Fitting a minibinder to an XRE family regulator

How can a small protein cover an oily patch without stranding the charged groups around it? That is the problem at this site on an XRE family transcriptional regulator from Negativicutes, where isoleucines, leucines and a tryptophan lie among acidic side chains and a lysine. All structures and outcomes here are computed from models of the interface, not measured by experiment.

The target: MEQCQSEREEKKRRQYPSIWSRRLKELRERNNLSQADVAKVLHCSQVAYGMYELGKRKLPIERLIMLAEFYHVSLDSLTGLSRE

The starting binder, 88 residues long: PSSLEAMVRIAETAESPAELSRRLDPFFDSITARQFDALVAALLRQGERWPEQARRIVRGFRGFRGLFSIANHASGLRFFLRKQAAAQ

The predicted pose of the binder on its target:
Amino acid sequence: MEQCQSEREEKKRRQYPSIWSRRLKELRERNNLSQADVAKVLHCSQVAYGMYELGKRKLPIERLIMLAEFYHVSLDSLTGLSRE
Amino acid sequence: PSSLEAMVRIAETAESPAELSRRLDPFFDSITARQFDALVAALLRQGERWPEQARRIVRGFRGFRGLFSIANHASGLRFFLRKQAAAQ
Repeated sequence: MEQCQSEREEKKRRQYPSIWSRRLKELRERNNLSQADVAKVLHCSQVAYGMYELGKRKLPIERLIMLAEFYHVSLDSLTGLSRE
Repeated sequence: PSSLEAMVRIAETAESPAELSRRLDPFFDSITARQFDALVAALLRQGERWPEQARRIVRGFRGFRGLFSIANHASGLRFFLRKQAAAQ
């Protein structure tokens, strides 16, 4: 148990960009949406949205707000600052 | 009155999202972190006037400082208020 604690903490620090990406994917799949469906909400291409889910581009704050409204969740939930 | 006091008064007295967005818009170009915090707090004190989801969005601006610059925070709140105005 304690042997994995250092590795778990290191993963957590390295996961900040992937936490956003994982939450985006979880919310999309939970709502049975394609990447194209979400790209329409954001007025961007499917490829651009895919890059957000892969962590290859940072989502601008305006688009975070659009997703929070679309999914009915808090900004903190999307950024990993809270569960809601 | 100071810009901070003016922004707080607008948050307290605007009667519609359109009025709120219109009257606050000029302040966002040069808003300081102190003014931003005061504005967010004032908007949250008007919480009963907000739908629950809108309150959750505004509350999130308290937590963004480590993730985005003050300029990005200001841009985000400005964007949100404009969206609320357009939904009227």

Mutations are always in the binder. Each candidate is made from the incumbent, the best design so far, and compared with it.

Q: G63N/G76A replaces two glycines: G63 in helix 4 grazes target L81, and G76 in helix 5 grazes target I61, E62 and I65. Does predicted binding improve?

A: No, it declines sharply, and no reliable complex emerges. One or both positions may lack room for the new side chain, but the pair cannot show which.

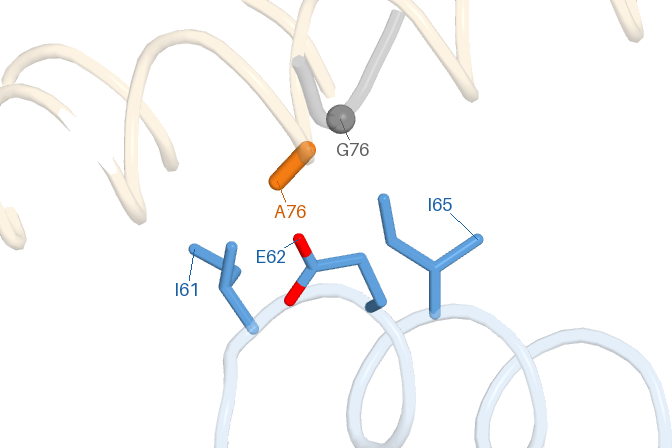
G76A is shown with the old residue in gray, the new side chain in orange and target I61, E62 and I65 in blue. In every panel, a dashed line is a polar contact in that particular model; the text goes by what most predictions agree on, which may be fewer bonds.

Q: I57 in helix 4 rests against target A68, E69 and L75, while G76 skims target I61, E62 and I65. Does I57R/G76L compromise binding?

A: Yes, predicted binding suffers badly, and the binder's placement becomes uncertain. Burying a charge at 57 or crowding the surface at 76 could each be responsible.

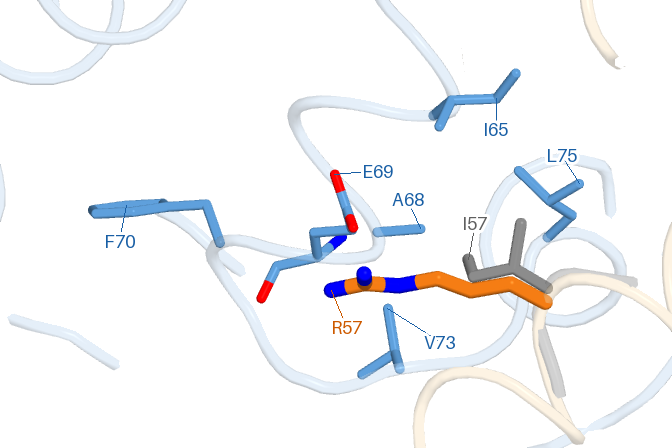
I57R is laid onto the earlier pose, beside target A68, E69 and L75.

Q: Q53 in helix 4 hydrogen-bonds to the backbone of target A68 and V73 and touches target H72. Does the Q53V variant hold on as well as before?

A: No, it is predicted to hold far less well, with no dependable docking. Valine's side chain cannot form hydrogen bonds, so it probably leaves those backbone groups without a partner.

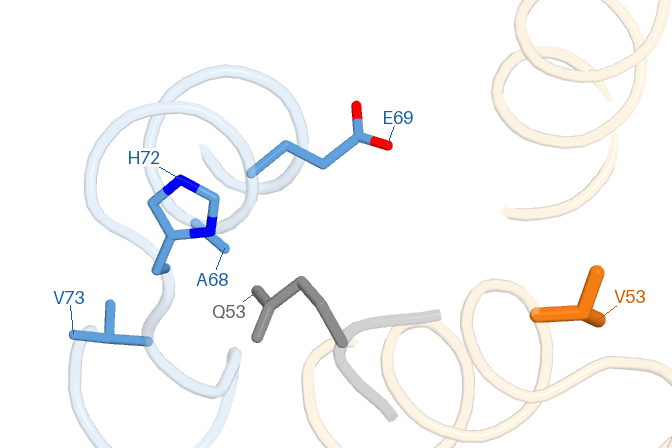
Q53V is laid onto the earlier pose, beside target A68, H72 and V73.

Q: L67 in helix 4 contacts target W20, T79 and L81, and F79 in helix 5 covers target E62, I65 and M66. Does L67M/F79L improve on the incumbent?

A: No, predicted binding falls steeply, leaving no clear arrangement of the two proteins. Both replacements are hydrophobic, which suggests that shape matters at one or both positions.

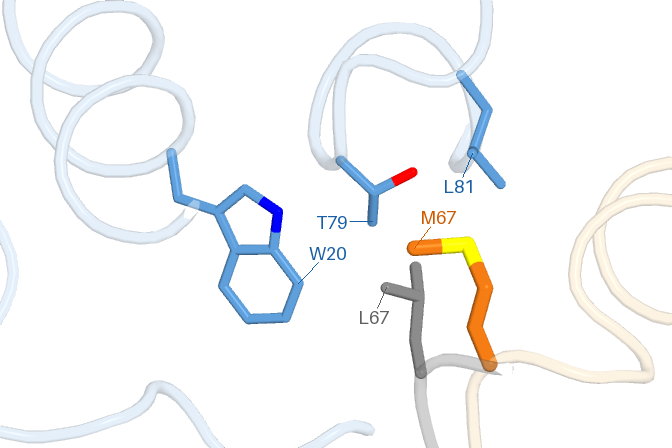
L67M is laid onto the earlier pose, near target W20, T79 and L81.

Q: G76F alone puts a ring where glycine lightly meets target I61, E62 and I65. Is binding compromised?

A: Yes, severely in the prediction, which yields no trustworthy complex. Glycine probably lets helix 5 approach the target closely, and a side chain would wedge them apart. That also fits the candidates carrying alanine and leucine here.

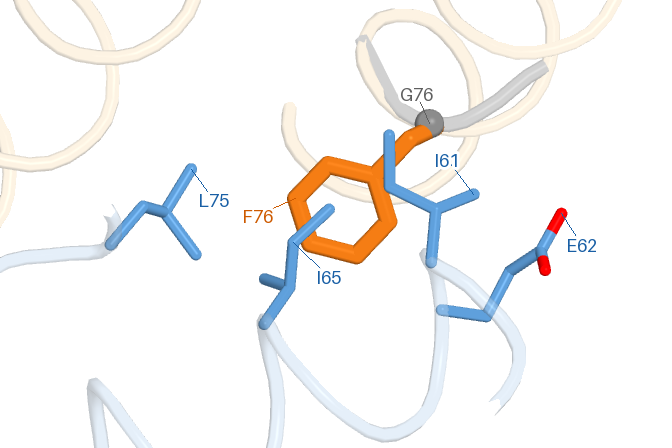
G76F is laid onto the earlier pose, by target I61, E62 and I65.

Q: S30 sits in a binder loop with no lasting target contact. Does the S30D variant still hold on as well?

A: Yes, about as well by prediction. D30 makes no steady contact either, and a hydrogen bond from binder Q84 to target E69 disappears at no evident cost. The mutation is not kept.

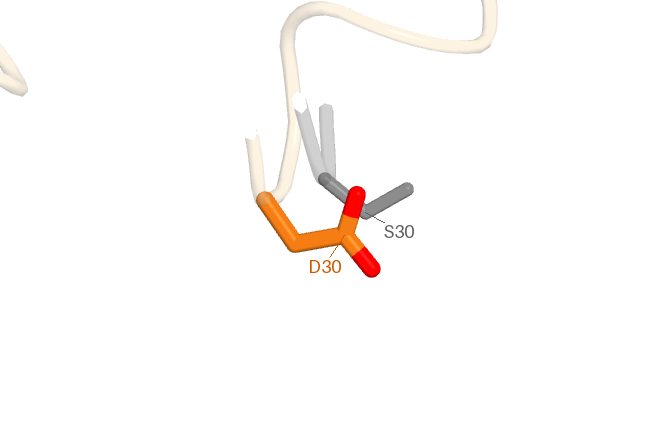
S30D is shown with no target residue close enough to draw.

Q: F80 in helix 5 lies against target I65 and E69. Does F80N give better binding?

A: No, predicted binding is far worse, and the binder finds no convincing position. Small, polar asparagine is probably a poor cover for the target's isoleucine.

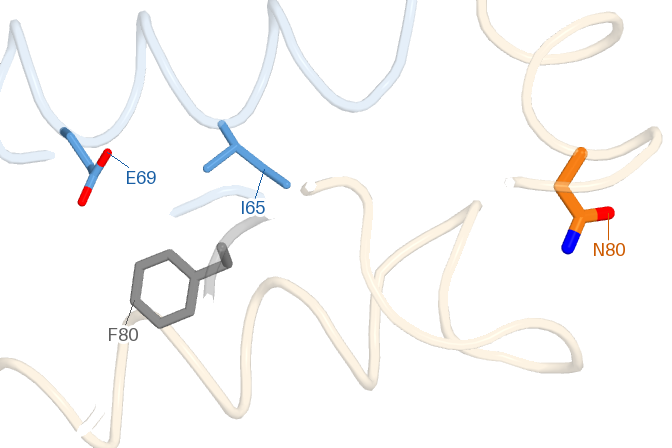
F80N is laid onto the earlier pose, next to target I65 and E69.

Q: G63M adds a long, uncharged side chain where glycine brushes target L81. Does it compromise binding?

A: Yes, predicted binding weakens. M63 leans on target D76, where it may screen the carboxylate from water without offering a polar partner.

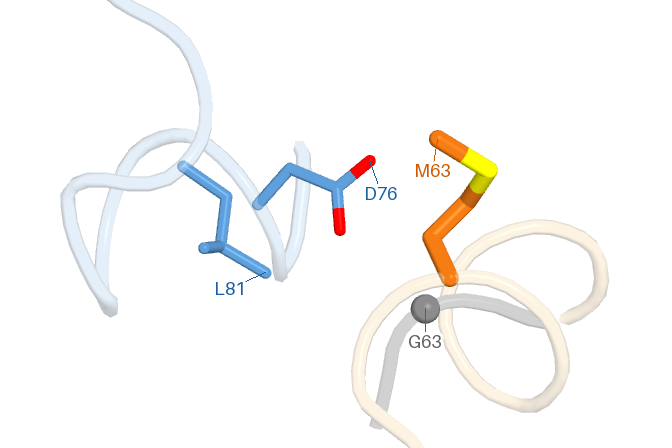
G63M is shown with target D76 and L81.

Q: In helix 4, R56 touches target S74 and F61 touches target I61. Does R56Y/F61Y keep the same hold?

A: No, the predicted hold is much weaker, with no well-defined complex. A rigid ring may fit poorly at 56, or a hydroxyl may be costly to bury at 61; neither is tested alone.

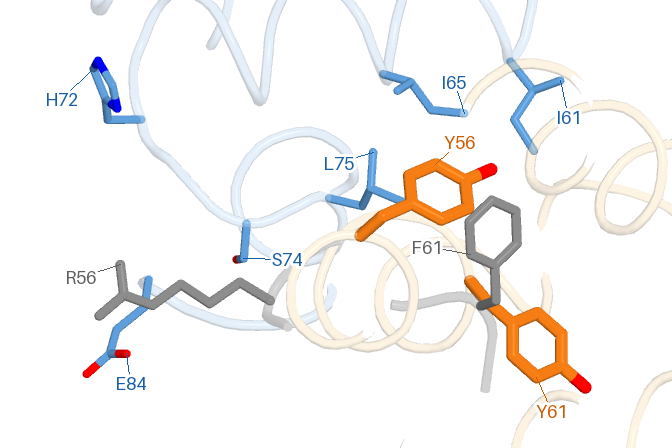
R56Y/F61Y is laid onto the earlier pose, near target I61, H72 and S74.

Q: In helix 5, K83 forms a salt bridge with target E69, while A87 has no regular partner. Does K83R/A87R improve binding?

A: Yes, predicted binding improves, and this candidate becomes the incumbent. Both arginines form salt bridges with target E69, although binder F64 loses touch with target T79. The added charge pairing is the likely benefit, but each mutation's share is unknown.

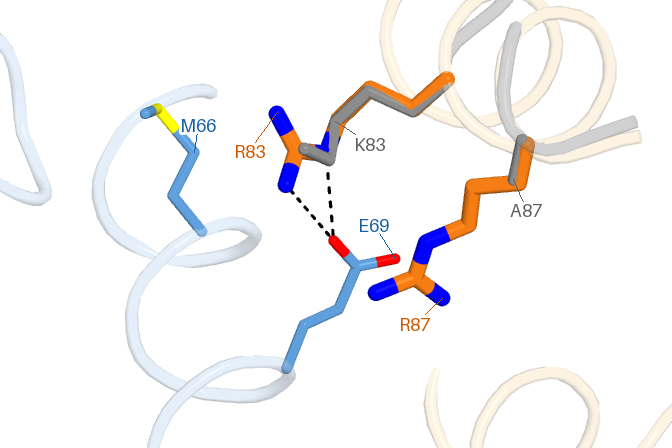
K83R/A87R is shown with target M66 and E69.

Q: G63 brushes target L81, and F68, in a binder loop, nestles against target K58, I61 and L64. Does G63M/F68Q compromise binding?

A: Yes, the predicted loss is large. M63 again meets target D76, while Q68 only grazes target W20 and I61. New contacts from binder I57 to target I65 and binder F64 to target T79 do not compensate. G63M alone costs less in the earlier design, so losing the ring probably adds to the damage.

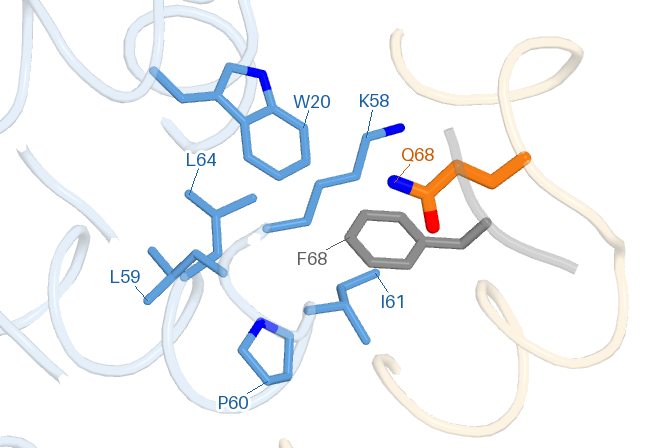
F68Q is shown among target W20, K58, I61 and L64.

Q: F64 in helix 4 contacts target I61, L64 and L75, and F79 covers target E62, I65 and M66. Does F64W/F79L hold on as well as the incumbent?

A: No, it holds far less well in the prediction, and its docking is uncertain. Tryptophan may be too bulky, or leucine too small. F79L now appears in two poor candidates, which is suggestive but not proof.

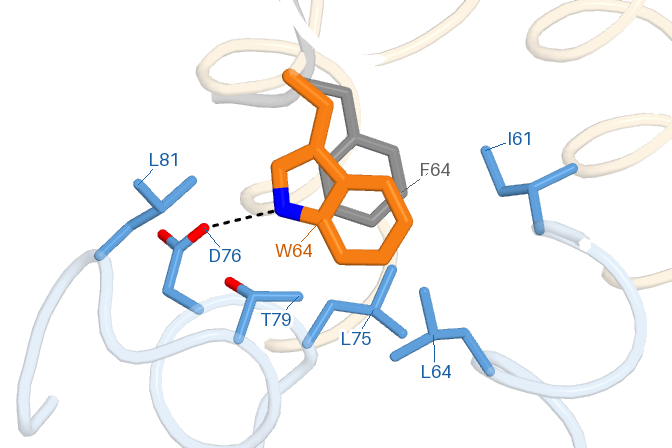
F64W is shown among target I61, L64, L75 and T79.

Q: In the incumbent, L67 touches target T79 and makes a backbone hydrogen bond to target K58. Does L67E improve binding?

A: No, predicted binding is on a par, so leucine stays. E67 keeps the hydrogen bond and touches target P17, while binder F64 loses contact with target L64 and L75. A backbone bond needs no particular side chain, which may explain the tolerance.

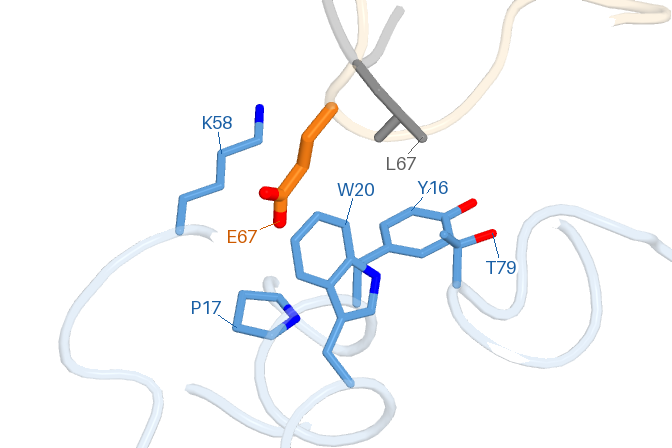
L67E is shown with target P17, W20, K58 and T79.

Q: N72 in helix 5 makes only glancing contact with target I61. Does N72E compromise binding?

A: It doesn't; it strengthens predicted binding and is carried forward. E72 forms a salt bridge with target K58, and binder F64 regains target T79. Glutamate's charge and extra reach probably turn a marginal position into a useful one.

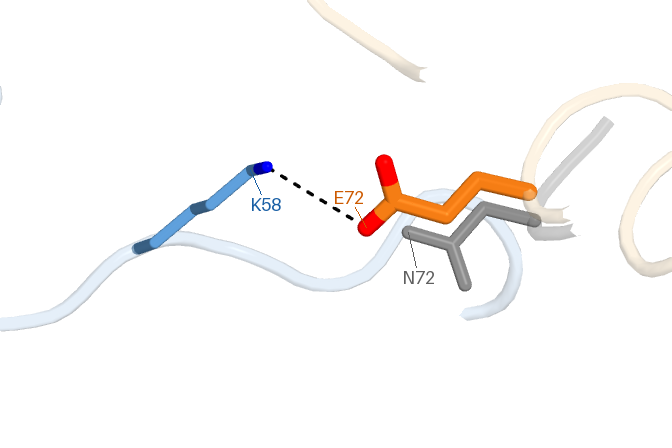
N72E is shown with target K58.

Q: Q53 bonds to the backbone of target A68 and V73 and touches target H72, while F80 rests on target I65. Does Q53L/F80H still hold on as well?

A: No, its predicted grip is far weaker, with no credible bound arrangement. Leucine cannot make glutamine's hydrogen bonds, and histidine is smaller and more polar than phenylalanine, so both may contribute.

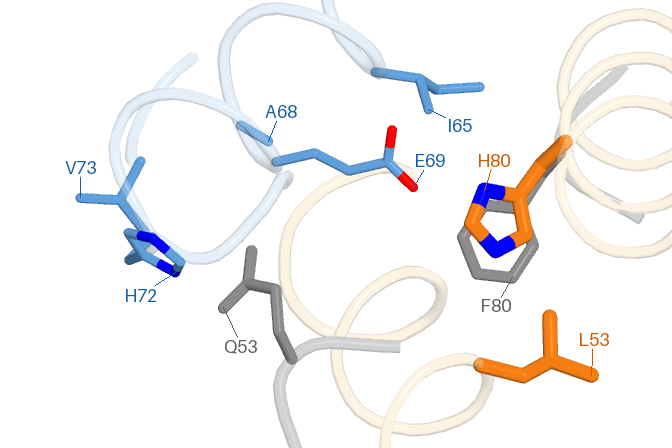
Q53L/F80H is laid onto the earlier pose, near target I65, A68, H72 and V73.

Q: G63 skims target L81, and neighboring F64 contacts target I61, L64, L75, T79 and L81. Does G63K/F64I improve binding?

A: Yes, predicted binding improves, and both mutations join the incumbent. K63 lies along target D76 and forms a salt bridge with it, I64 contacts target L75 and D76, and binder F61 picks up target I61. Lysine offers the countercharge that methionine lacks, and isoleucine may let the helix settle differently, but their effects cannot be separated.

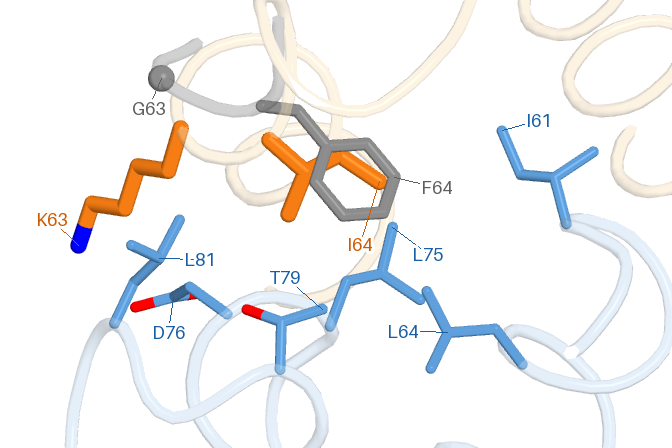
G63K/F64I is shown with target I61, L75, D76 and L81.

Q: F80 rests on target I65, and R87 pairs with target E69. Does F80I/R87Y compromise binding?

A: Yes, predicted binding drops sharply. I80 scarcely reaches target I65 and E69, and Y87 has no stable contact. Binder Q53 loses its contact with target H72 and its bond to target V73, and binder R56 loses its bond to the backbone of target H72. Binder I57 and L67 gain target I65 and W20, respectively, but apparently cannot offset these losses.

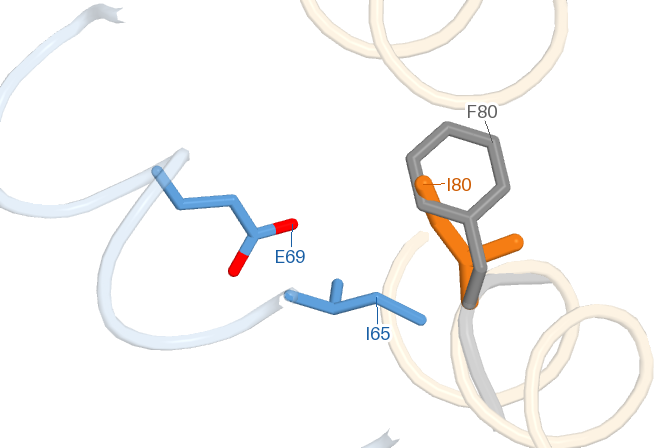
F80I is shown with target I65 and E69.

Q: Q53L/F80Y replaces the glutamine bonded to the backbone of target A68 and V73, and the phenylalanine over target I65. Does this candidate hold on as well as before?

A: No, it is predicted to hold less well and is not kept. L53 touches target E69 and H72 without the hydrogen bonds, and Y80 covers target I65 and E69. The missing bonds may explain the decline, while retaining a large ring may limit it.

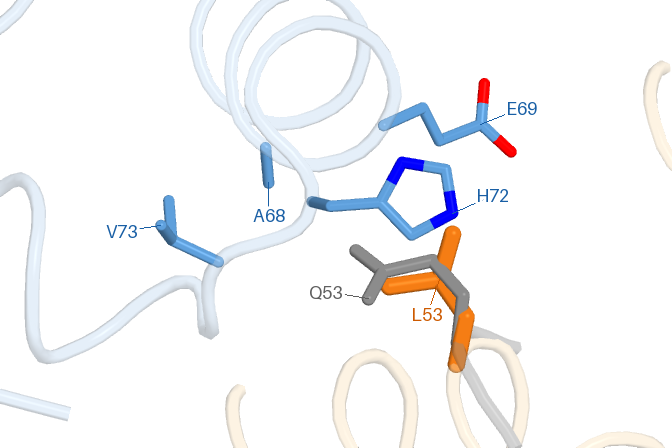
Q53L is shown with target A68, E69, H72 and V73.

The best design overall carries G63K/F64I/N72E/K83R/A87R. Its interface is modelled with confidence, and it is predicted to bind far better than the start.

Its sequence: PSSLEAMVRIAETAESPAELSRRLDPFFDSITARQFDALVAALLRQGERWPEQARRIVRGFRKIRGLFSIAEHASGLRFFLRRQAARQ

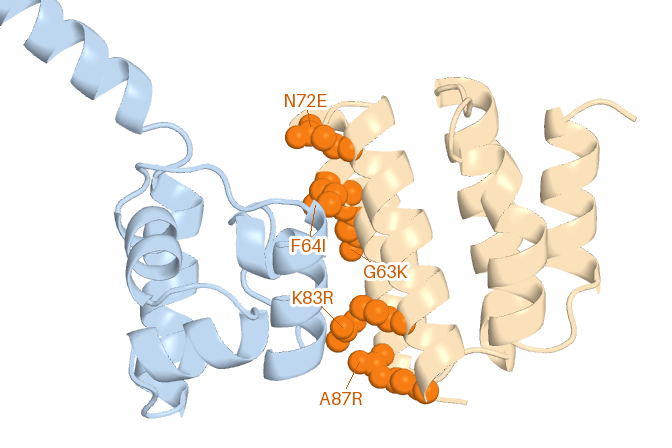
The whole final complex is shown with the target in pale blue, the binder in pale orange and the side chains that differ from the start as orange spheres.

The predictions favor a hydrophobic center, with binder I57, F61, I64, F68, F79 and F80 covering the target surface around W20, I61, I65 and L75. Phenylalanine is favored at binder position 80 and probably at 68 and 79, where the evidence comes from paired mutations. Binder position 76 appears to need glycine, and position 53 a side chain that can hydrogen-bond to the target backbone, as glutamine does. Binder positions 30 and 67 tolerate an acid without gaining from it.

Around that center, the predictions favor complementary charges: binder K63 against target D76, binder E72 against target K58, and binder R83 and R87 against target E69. In the binder, they argue against bulk at 76, a greasy side chain at 53 or 63, and small or polar replacements for the rings at 68 and 80.